# Shaping a minibinder against a uracil-DNA glycosylase-like protein

The target is a uracil-DNA glycosylase-like domain-containing protein: MKGLTNTYNTIIHPLKPLFDKDSKILILGSFPSIKTREYGFFYGHPQNRFWPLMENLFNVKLSEDIEERRAFLLKHKTAMFDSIYQCDIVGSSDASIKNVFPSHLEEIFEKADIKQVFCNGTTSFKYYRKYQEKKFDMKAIKLPSTSPANARYRMDDLIEEWKVILTYLT

The starting binder has 83 residues: MTYLEQIEIMVRRYGLPLSAEEQALLARMRALKAAGAKESDLYDLSHELQRLYAQRLKARNDRRRDRRNGGRDRDRDRDRDWQ

The two are predicted to dock like this:
């Protein structure tokens, strides 16, 4: 019996936004998966291609150590969070998301000179545009999702589309 | 949408009143805002309030489901896990 996996739960984002005063870009996902919530840092699902993509774009090797990954993002002037702070969700299904409270991005924009927002996938982009775009007067660039569900984009395709983030880091 | 507005909407939406602990957290948030605090200064208090509320909401919903299911037979589920 798996009624609980078919049941909506109200989940509050378990992570704090990651940034410092030197951050120049902001990368937003939608809402963390169950495995990411268990891991305790962004993109913790082992099938998500975000971290291998960062290794390719920056020509580095990264372990699964949270502090190493945190230091990498800050070293490369990259702030990170998700577009959704609280929602009702079934499992990790983006399609099930409802009753959204948007993320509070104000501190990031107050304390860092963010030059560009990038949204990892369509759901992130949808909620950023709905709640945040006008507020911060900044259009996001939508990037193809690093989720394994986005099968039409192989690693080479992701690299080609995501390399634009590097142009904002110089 | 401010944290205070989110809390008000949450209570109205789910119909579960704030507990005494949650009310105390809310009172602290209101006092900070009256003293000039920024939204970012309210994050920790708001997060704790919403976390506690979500726990109580889940417990209430589980009790309601158990009462309803206690009078009826149930069937099976499926599980999916990805990003």
């Amino acid at each position: 019996m798996k009624g609980l996996t078919n049941t909506y739960n109200t989940i509050i984002h378990p992570l704090k936004p990651l940034f410092d005063k030197d951050s120049k870009i902001l990368i937003l996902g939608s809402f963390p998966s169950i495995k990411t919530r268990e891991y305790g840092f962004f993109y913790g699902h082992p099938q998500n291609r975000f971290w291998p993509l960062m290794e390719n774009l920056f020509n580095v090797k990264l372990s699964e150590d949270i502090e190493e990954r945190r230091a990498f993002l800050l070293k490369h002037k990259t702030a990170m969070f998700d577009s959704i702070y609280q929602c009702d969700i079934v499992g990790s299904s983006d399609a099930s998301i409802k009753n959204v409270f948007p993320s509070h991005l104000e501190e990031i924009f107050e304390k860092a000179d963010i030059k560009q927002v990038f949204c990892n996938g369509t759901t992130s982009f949808k909620y950023y545009r709905k709640y945040q775009e006008k507020k911060f007067d900044m259009k996001a660039i939508k990037l193809p999702s690093t989720s394994p569900a986005n099968a039409r984009y192989r690693m080479d395709d992701l690299i080609e589309e995501w390399k634009v983030i590097l142009t904002y880091l110089t | 949408m401010t944290y205070l507005e989110q809390i008000e909407i949450m209570v109205r939406r789910y119909g579960l009143p704030l507990s005494a602990e949650e009310q105390a957290l809310l009172a602290r948030m209101r006092a900070l805002k009256a003293a000039g605090a920024k939204e970012s200064d309210l994050y920790d208090l708001s997060h704790e309030l919403q976390r506690l509320y979500a726990q109580r909401l889940k417990a209430r919903n589980d009790r309601r489901r158990d009462r309803r299911n206690g009078g009826r037979d149930r069937d099976r589920d499926r599980d999916r896990d990805w990003q």

The site includes the target's aromatic Y85 and F101 and aliphatic I12, along with the polar or charged K16, Q86, D88 and H104. From binder helix 1, Q6, I9 and M10 gather around F101, while Y14 hydrogen-bonds to D88. From binder helix 3, Y43, H47 and Q50 engage Y85, and D44 forms a salt bridge with K16.

Every structure and effect on binding here comes from a model that predicts and scores interfaces, not from measurement. Each variant is built on the baseline, the best design so far, and compared with it.

## Helix 3 and the chain ends

With D44Q+Q50W, the modelled interface deteriorates sharply. Neutral Q44 cannot keep the salt bridge and only grazes target K16. W50 spreads over target I12, Y85, Q86 and F101, but gives up the glutamine's hydrogen bonds to Y85 and Q86. The binder also moves, and its Y43 loses a hydrogen bond to the backbone of target L15. The wider packing probably fails to repay these polar losses, though neither substitution can be blamed alone.

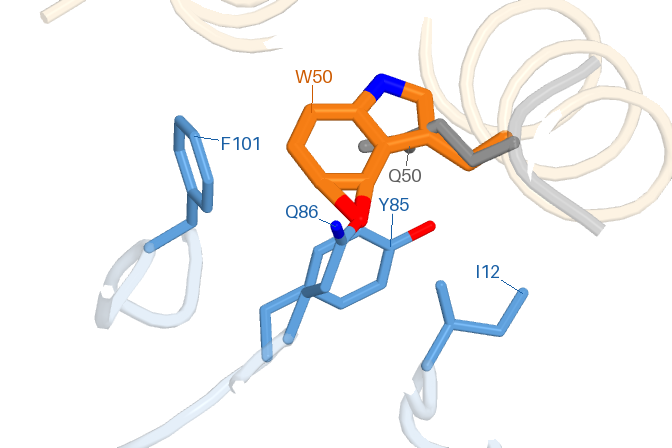
Q50W beside target I12, Y85, Q86 and F101, with the old side chain gray, the new one orange and the target's residues blue. Dashes in these pictures mark polar contacts in a single prediction; the text counts only contacts that most of the models share.

M1N, at the binder's N-terminus, is inferior by the score. Methionine lies against target F101, whereas the shorter, polar asparagine leaves that ring and makes a backbone hydrogen bond to target H104. As the binder resettles, its Q50 loses the hydrogen bonds to target Y85 and Q86, so part of the cost may arise away from the substitution.

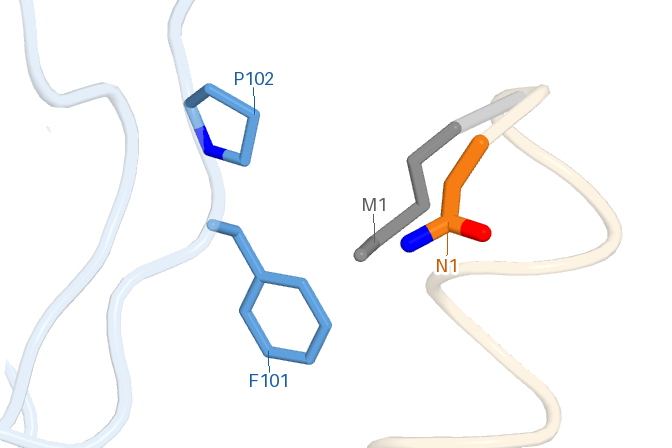
M1N with target F101 and P102.

R65S+R78S leaves the score about level. Binder R65, in helix 3, only brushes target T7, and R78, in the C-terminal tail, does the same with target N6. Neither serine keeps a lasting contact. The binder repositions and its W82 meets target H45, but its D81 approaches the like charge of target D94. The starting design remains the baseline.

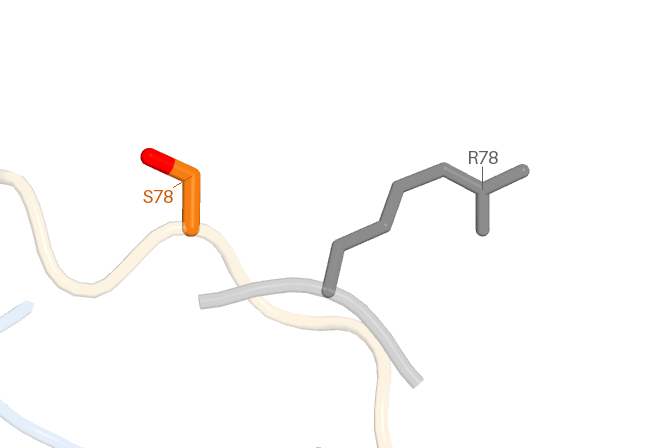
R78S, with the old binder laid onto the new pose and no target residue near enough to draw.

## Position 50, facing target I12, Y85 and Q86

Q50R is superior by the score and becomes the baseline. Arginine keeps the contact with target I12 and the hydrogen bond to Q86, and now lies against Y85 instead of hydrogen-bonding to it. In the adjusted pose, binder H47 takes up a hydrogen bond to Y85 and releases one to the backbone of target H13. Arginine plausibly suits this mixed surface because its long stem can cover nonpolar groups while its tip donates hydrogen bonds.

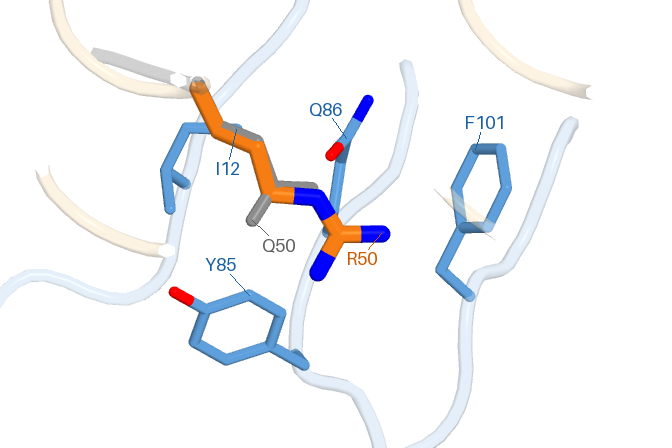
Q50R among target I12, Y85, Q86 and F101.

The modelled interface deteriorates with K38E+R50K. Lysine still rests against target I12 and Y85 but lacks the hydrogen bond to Q86, suggesting that arginine's reach and geometry matter beyond its charge. In the binder loop before helix 3, E38 loses a faint contact with target E110, which could repel it. Either substitution may contribute, and the baseline keeps K38 and R50.

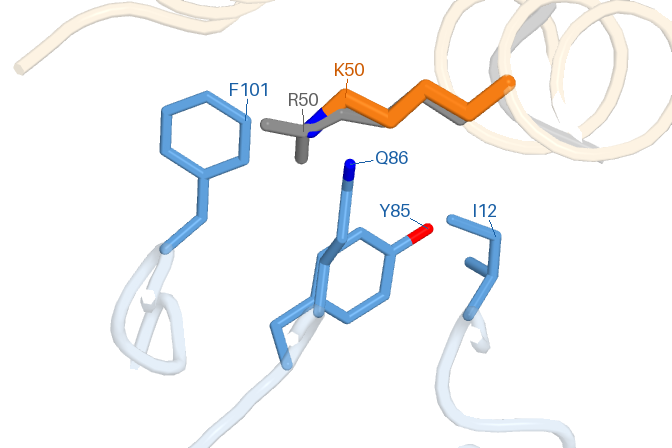
R50K with target I12, Y85, Q86 and F101.

## The tail and the rim of the interface

R76H makes no appreciable difference to the score. Neither arginine nor histidine at this tail position holds a persistent contact with the target in this comparison, so the change in size and charge has little to act on.

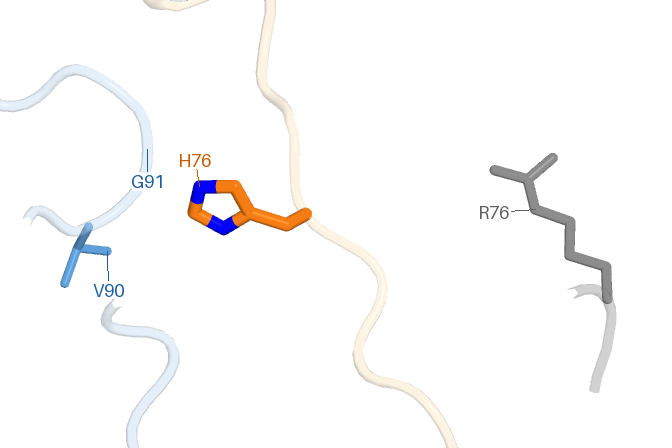
R76H near target V90 and G91, with the old binder superimposed on the new pose.

R65K also scores on a par with the baseline. Lysine preserves the positive charge in this part of helix 3 and skims target T7 just as arginine does.

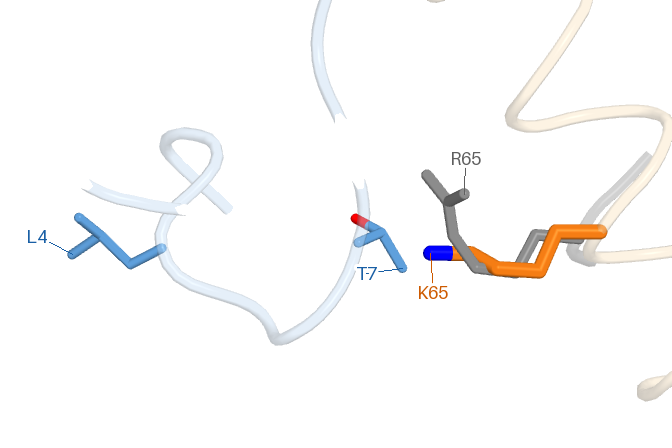
R65K beside target L4 and T7.

With R65L, the modelled interface neither improves nor deteriorates. Leucine removes the charge and the binder sits differently, yet the contact with target T7 stays marginal. A hydrophobic side chain apparently finds too little surface to bury here.

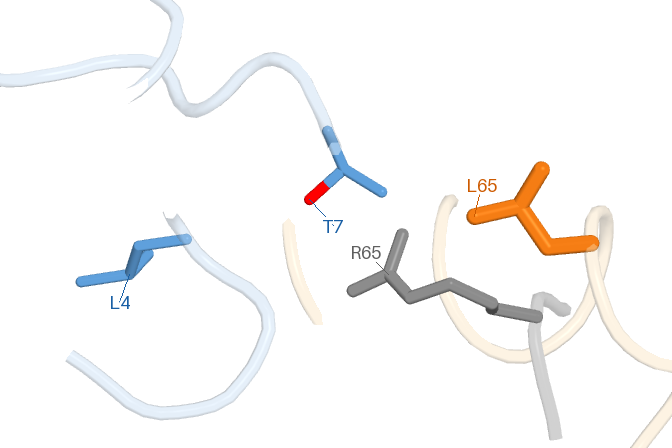
R65L beside target L4 and T7.

K38M is level with the baseline by the score. Methionine, like lysine, makes only glancing contact with target E110, and a new hydrogen bond from binder Q6 to the backbone of target P102 brings no evident gain. The positive charge at 38 seems dispensable, although this does not show whether a negative one is tolerated. The baseline still carries Q50R alone.

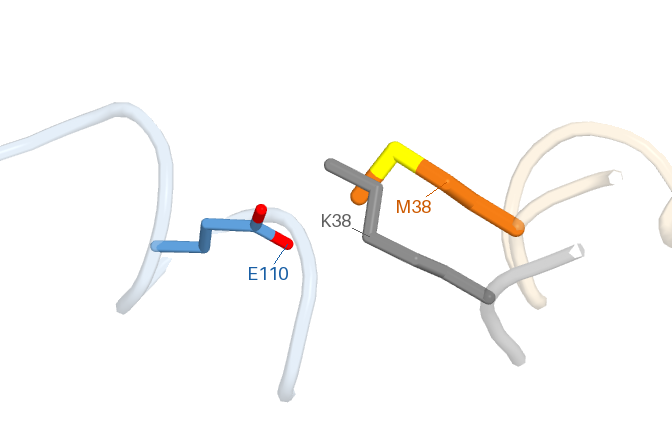
K38M next to target E110.

## Helix 1 around target F101, and outlying positions

I9Y leaves the score essentially unchanged. Tyrosine leans on target F101 as isoleucine does, while nearby binder R13 exchanges its packing against target N99 for a hydrogen bond. Either an aliphatic or an aromatic side chain appears able to cover this part of F101.

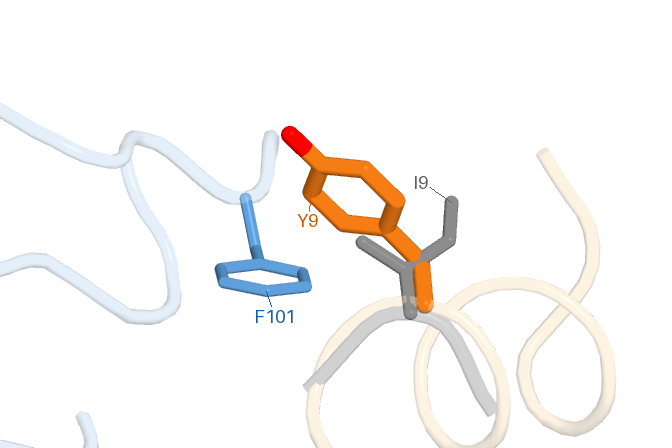
I9Y against target F101.

Y14Q is neither superior nor inferior by the score. Tyrosine both rests against target D88 and hydrogen-bonds to it, whereas glutamine only just reaches D88 and T10. Elsewhere, binder M1 regains target F101, and binder S40 leaves target E107. The bond to D88 may be worth little, as is common when water can replace a polar partner, or the changes may cancel.

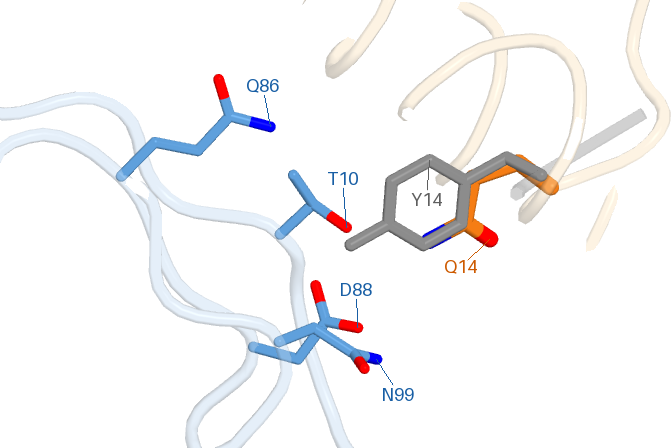
Y14Q with target T10, Q86, D88 and N99.

Q6F+R65E is inferior by the score. Binder Q6 spans target F101 and H104, but phenylalanine keeps only F101, and E65 loses the light touch on target T7. The binder also moves, breaking the hydrogen bond from its R50 to target Q86. The tolerance of position 65 for serine, lysine and leucine makes Q6F the likelier cause, but a penalty for negative charge at 65 cannot be excluded.

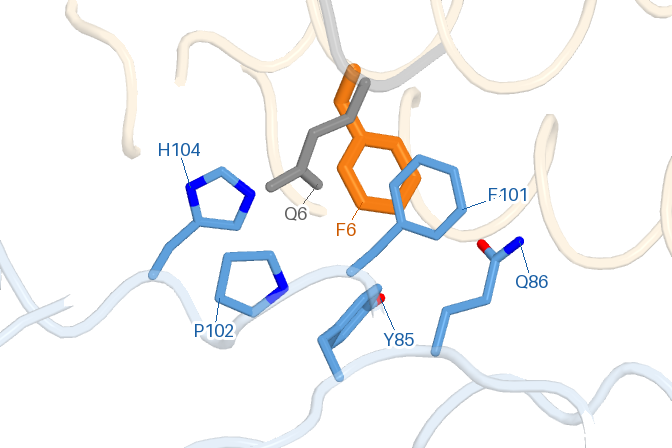
Q6F among target Y85, Q86, F101, P102 and H104.

The score holds steady with R76K. This substitution preserves the tail's charge, and neither side chain engages the target consistently. Q50R remains the only substitution carried forward.

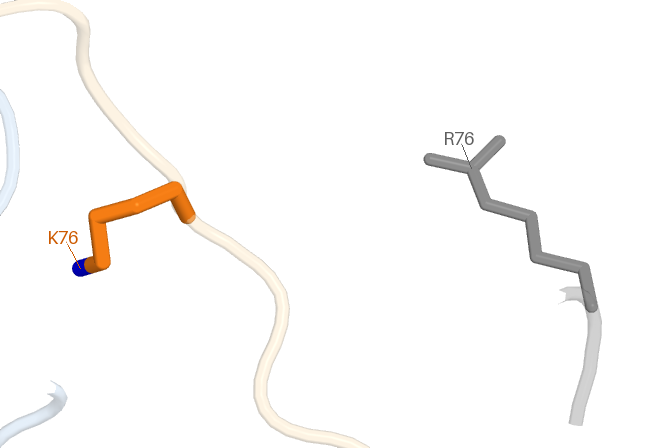
R76K, with the old binder overlaid on the new pose and no target residue within drawing range.

With Q6E the modelled interface improves, and the baseline becomes Q6E+Q50R. Glutamate is nearly the same shape as glutamine and keeps the contacts with target F101 and H104. It also hydrogen-bonds to H104, as Q6 does in the starting design but not in the Q50R baseline. A carboxylate is a strong acceptor for a histidine N–H, which may secure this bond without disturbing the fit.

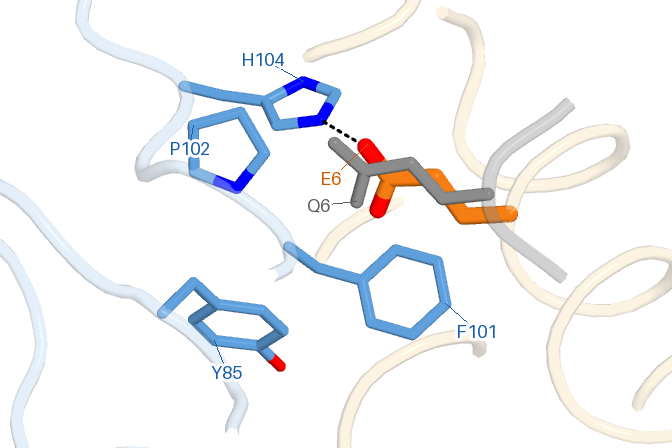
Q6E with target Y85, F101, P102 and H104.

R28Q scores about the same as this new baseline. The position lies in helix 2, where neither residue has a regular partner on the target. The binder's placement changes and its tail residue D73 parts from target K2, at no apparent cost.

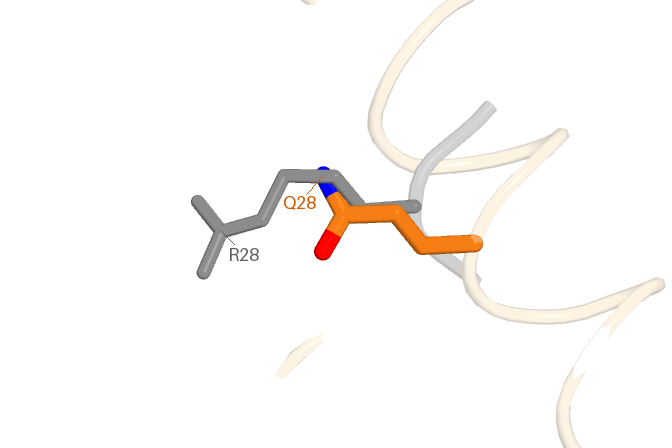
R28Q, with no target residue close enough to show.

## Helix 3 along target Y85 and I12

S46N+R51M is superior by the score, and both substitutions join the baseline. Serine makes no sustained contact, while the longer asparagine reaches target Y85 with a hydrogen bond. Arginine at 51 hardly meets target I12, while methionine settles against it, pairing two nonpolar side chains. Each new contact is a plausible source of the gain, and their shares cannot be separated.

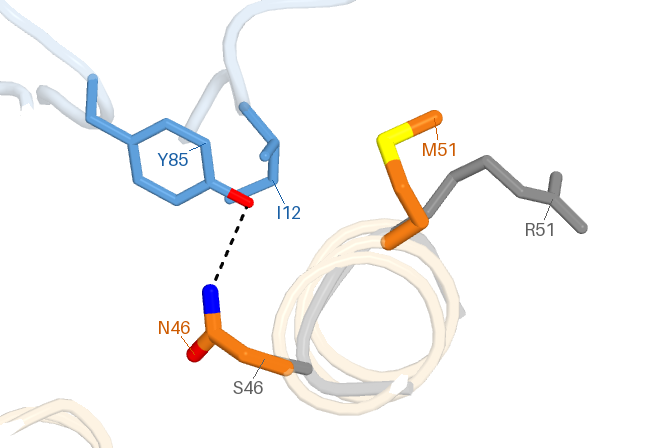
S46N+R51M beside target I12 and Y85.

H47S leaves the score much as it is and is not carried forward. Histidine lies against target Y85 and hydrogen-bonds to it, whereas serine scarcely reaches it. Binder A54 also loses target I12, and binder K38 loses the salt bridge it makes with target E110 in this baseline. Binder M51 gains target P14, which may compensate in part, but the contacts do not fully explain why these losses are tolerated.

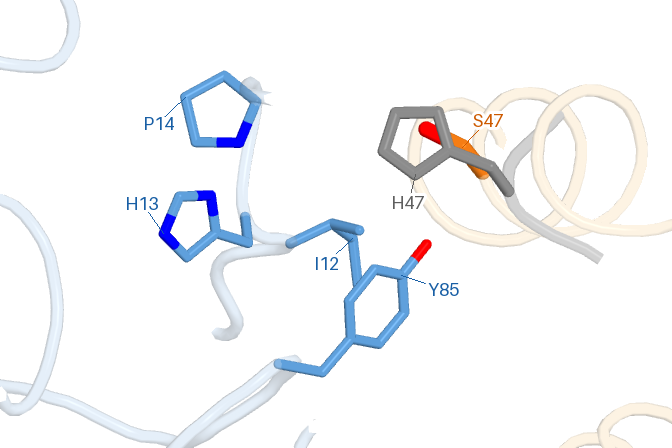
H47S with target I12, H13, P14 and Y85.

## The interface as a whole

The best design overall is Q6E+S46N+Q50R+R51M: MTYLEEIEIMVRRYGLPLSAEEQALLARMRALKAAGAKESDLYDLNHELRMLYAQRLKARNDRRRDRRNGGRDRDRDRDRDWQ

It is far superior to the starting design by the score, and its interface is predicted with confidence. Helix 1 covers target F101 and H104, and helix 3 runs across target I12, Y85 and Q86. The tail also reaches the target in this model, with binder W82 near H45 and P148 and binder Q83 near S30 and F31, although no variant tests these two tail residues.

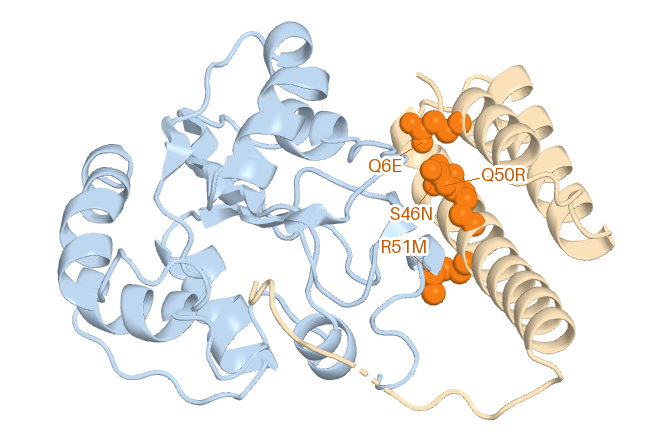
The whole final complex, with the target pale blue, the binder pale orange and the side chains that differ from the start as orange spheres.

The predictions favor a binder that combines packing with hydrogen bonds at positions 50 and 6. At 50 they prefer arginine, which covers target I12 and Y85 while bonding to Q86. At 6 they prefer glutamate, which touches target F101 while bonding to H104. Asparagine at 46 and methionine at 51 are favored as a pair, offering a polar partner to target Y85 and a nonpolar one to I12. Binder M10, Y43 and D44 remain in the interface, but their individual worth is untested. Positions 9, 14 and 47 tolerate the replacements tried despite their contacts, and changes at 28, 38, 65, 76 and 78 bring no predicted gain.

The predictions argue against asparagine at binder position 1. With less certainty, because each comes in a paired variant, they also discourage tryptophan or lysine at 50, phenylalanine at 6, glutamate at 38 or 65, and removing the charge of D44. Every inferior variant loses the hydrogen bond from binder position 50 to target Q86, sometimes through a substitution elsewhere. That pattern does not prove cause, but it suggests that the predictions favor designs that keep this bond intact.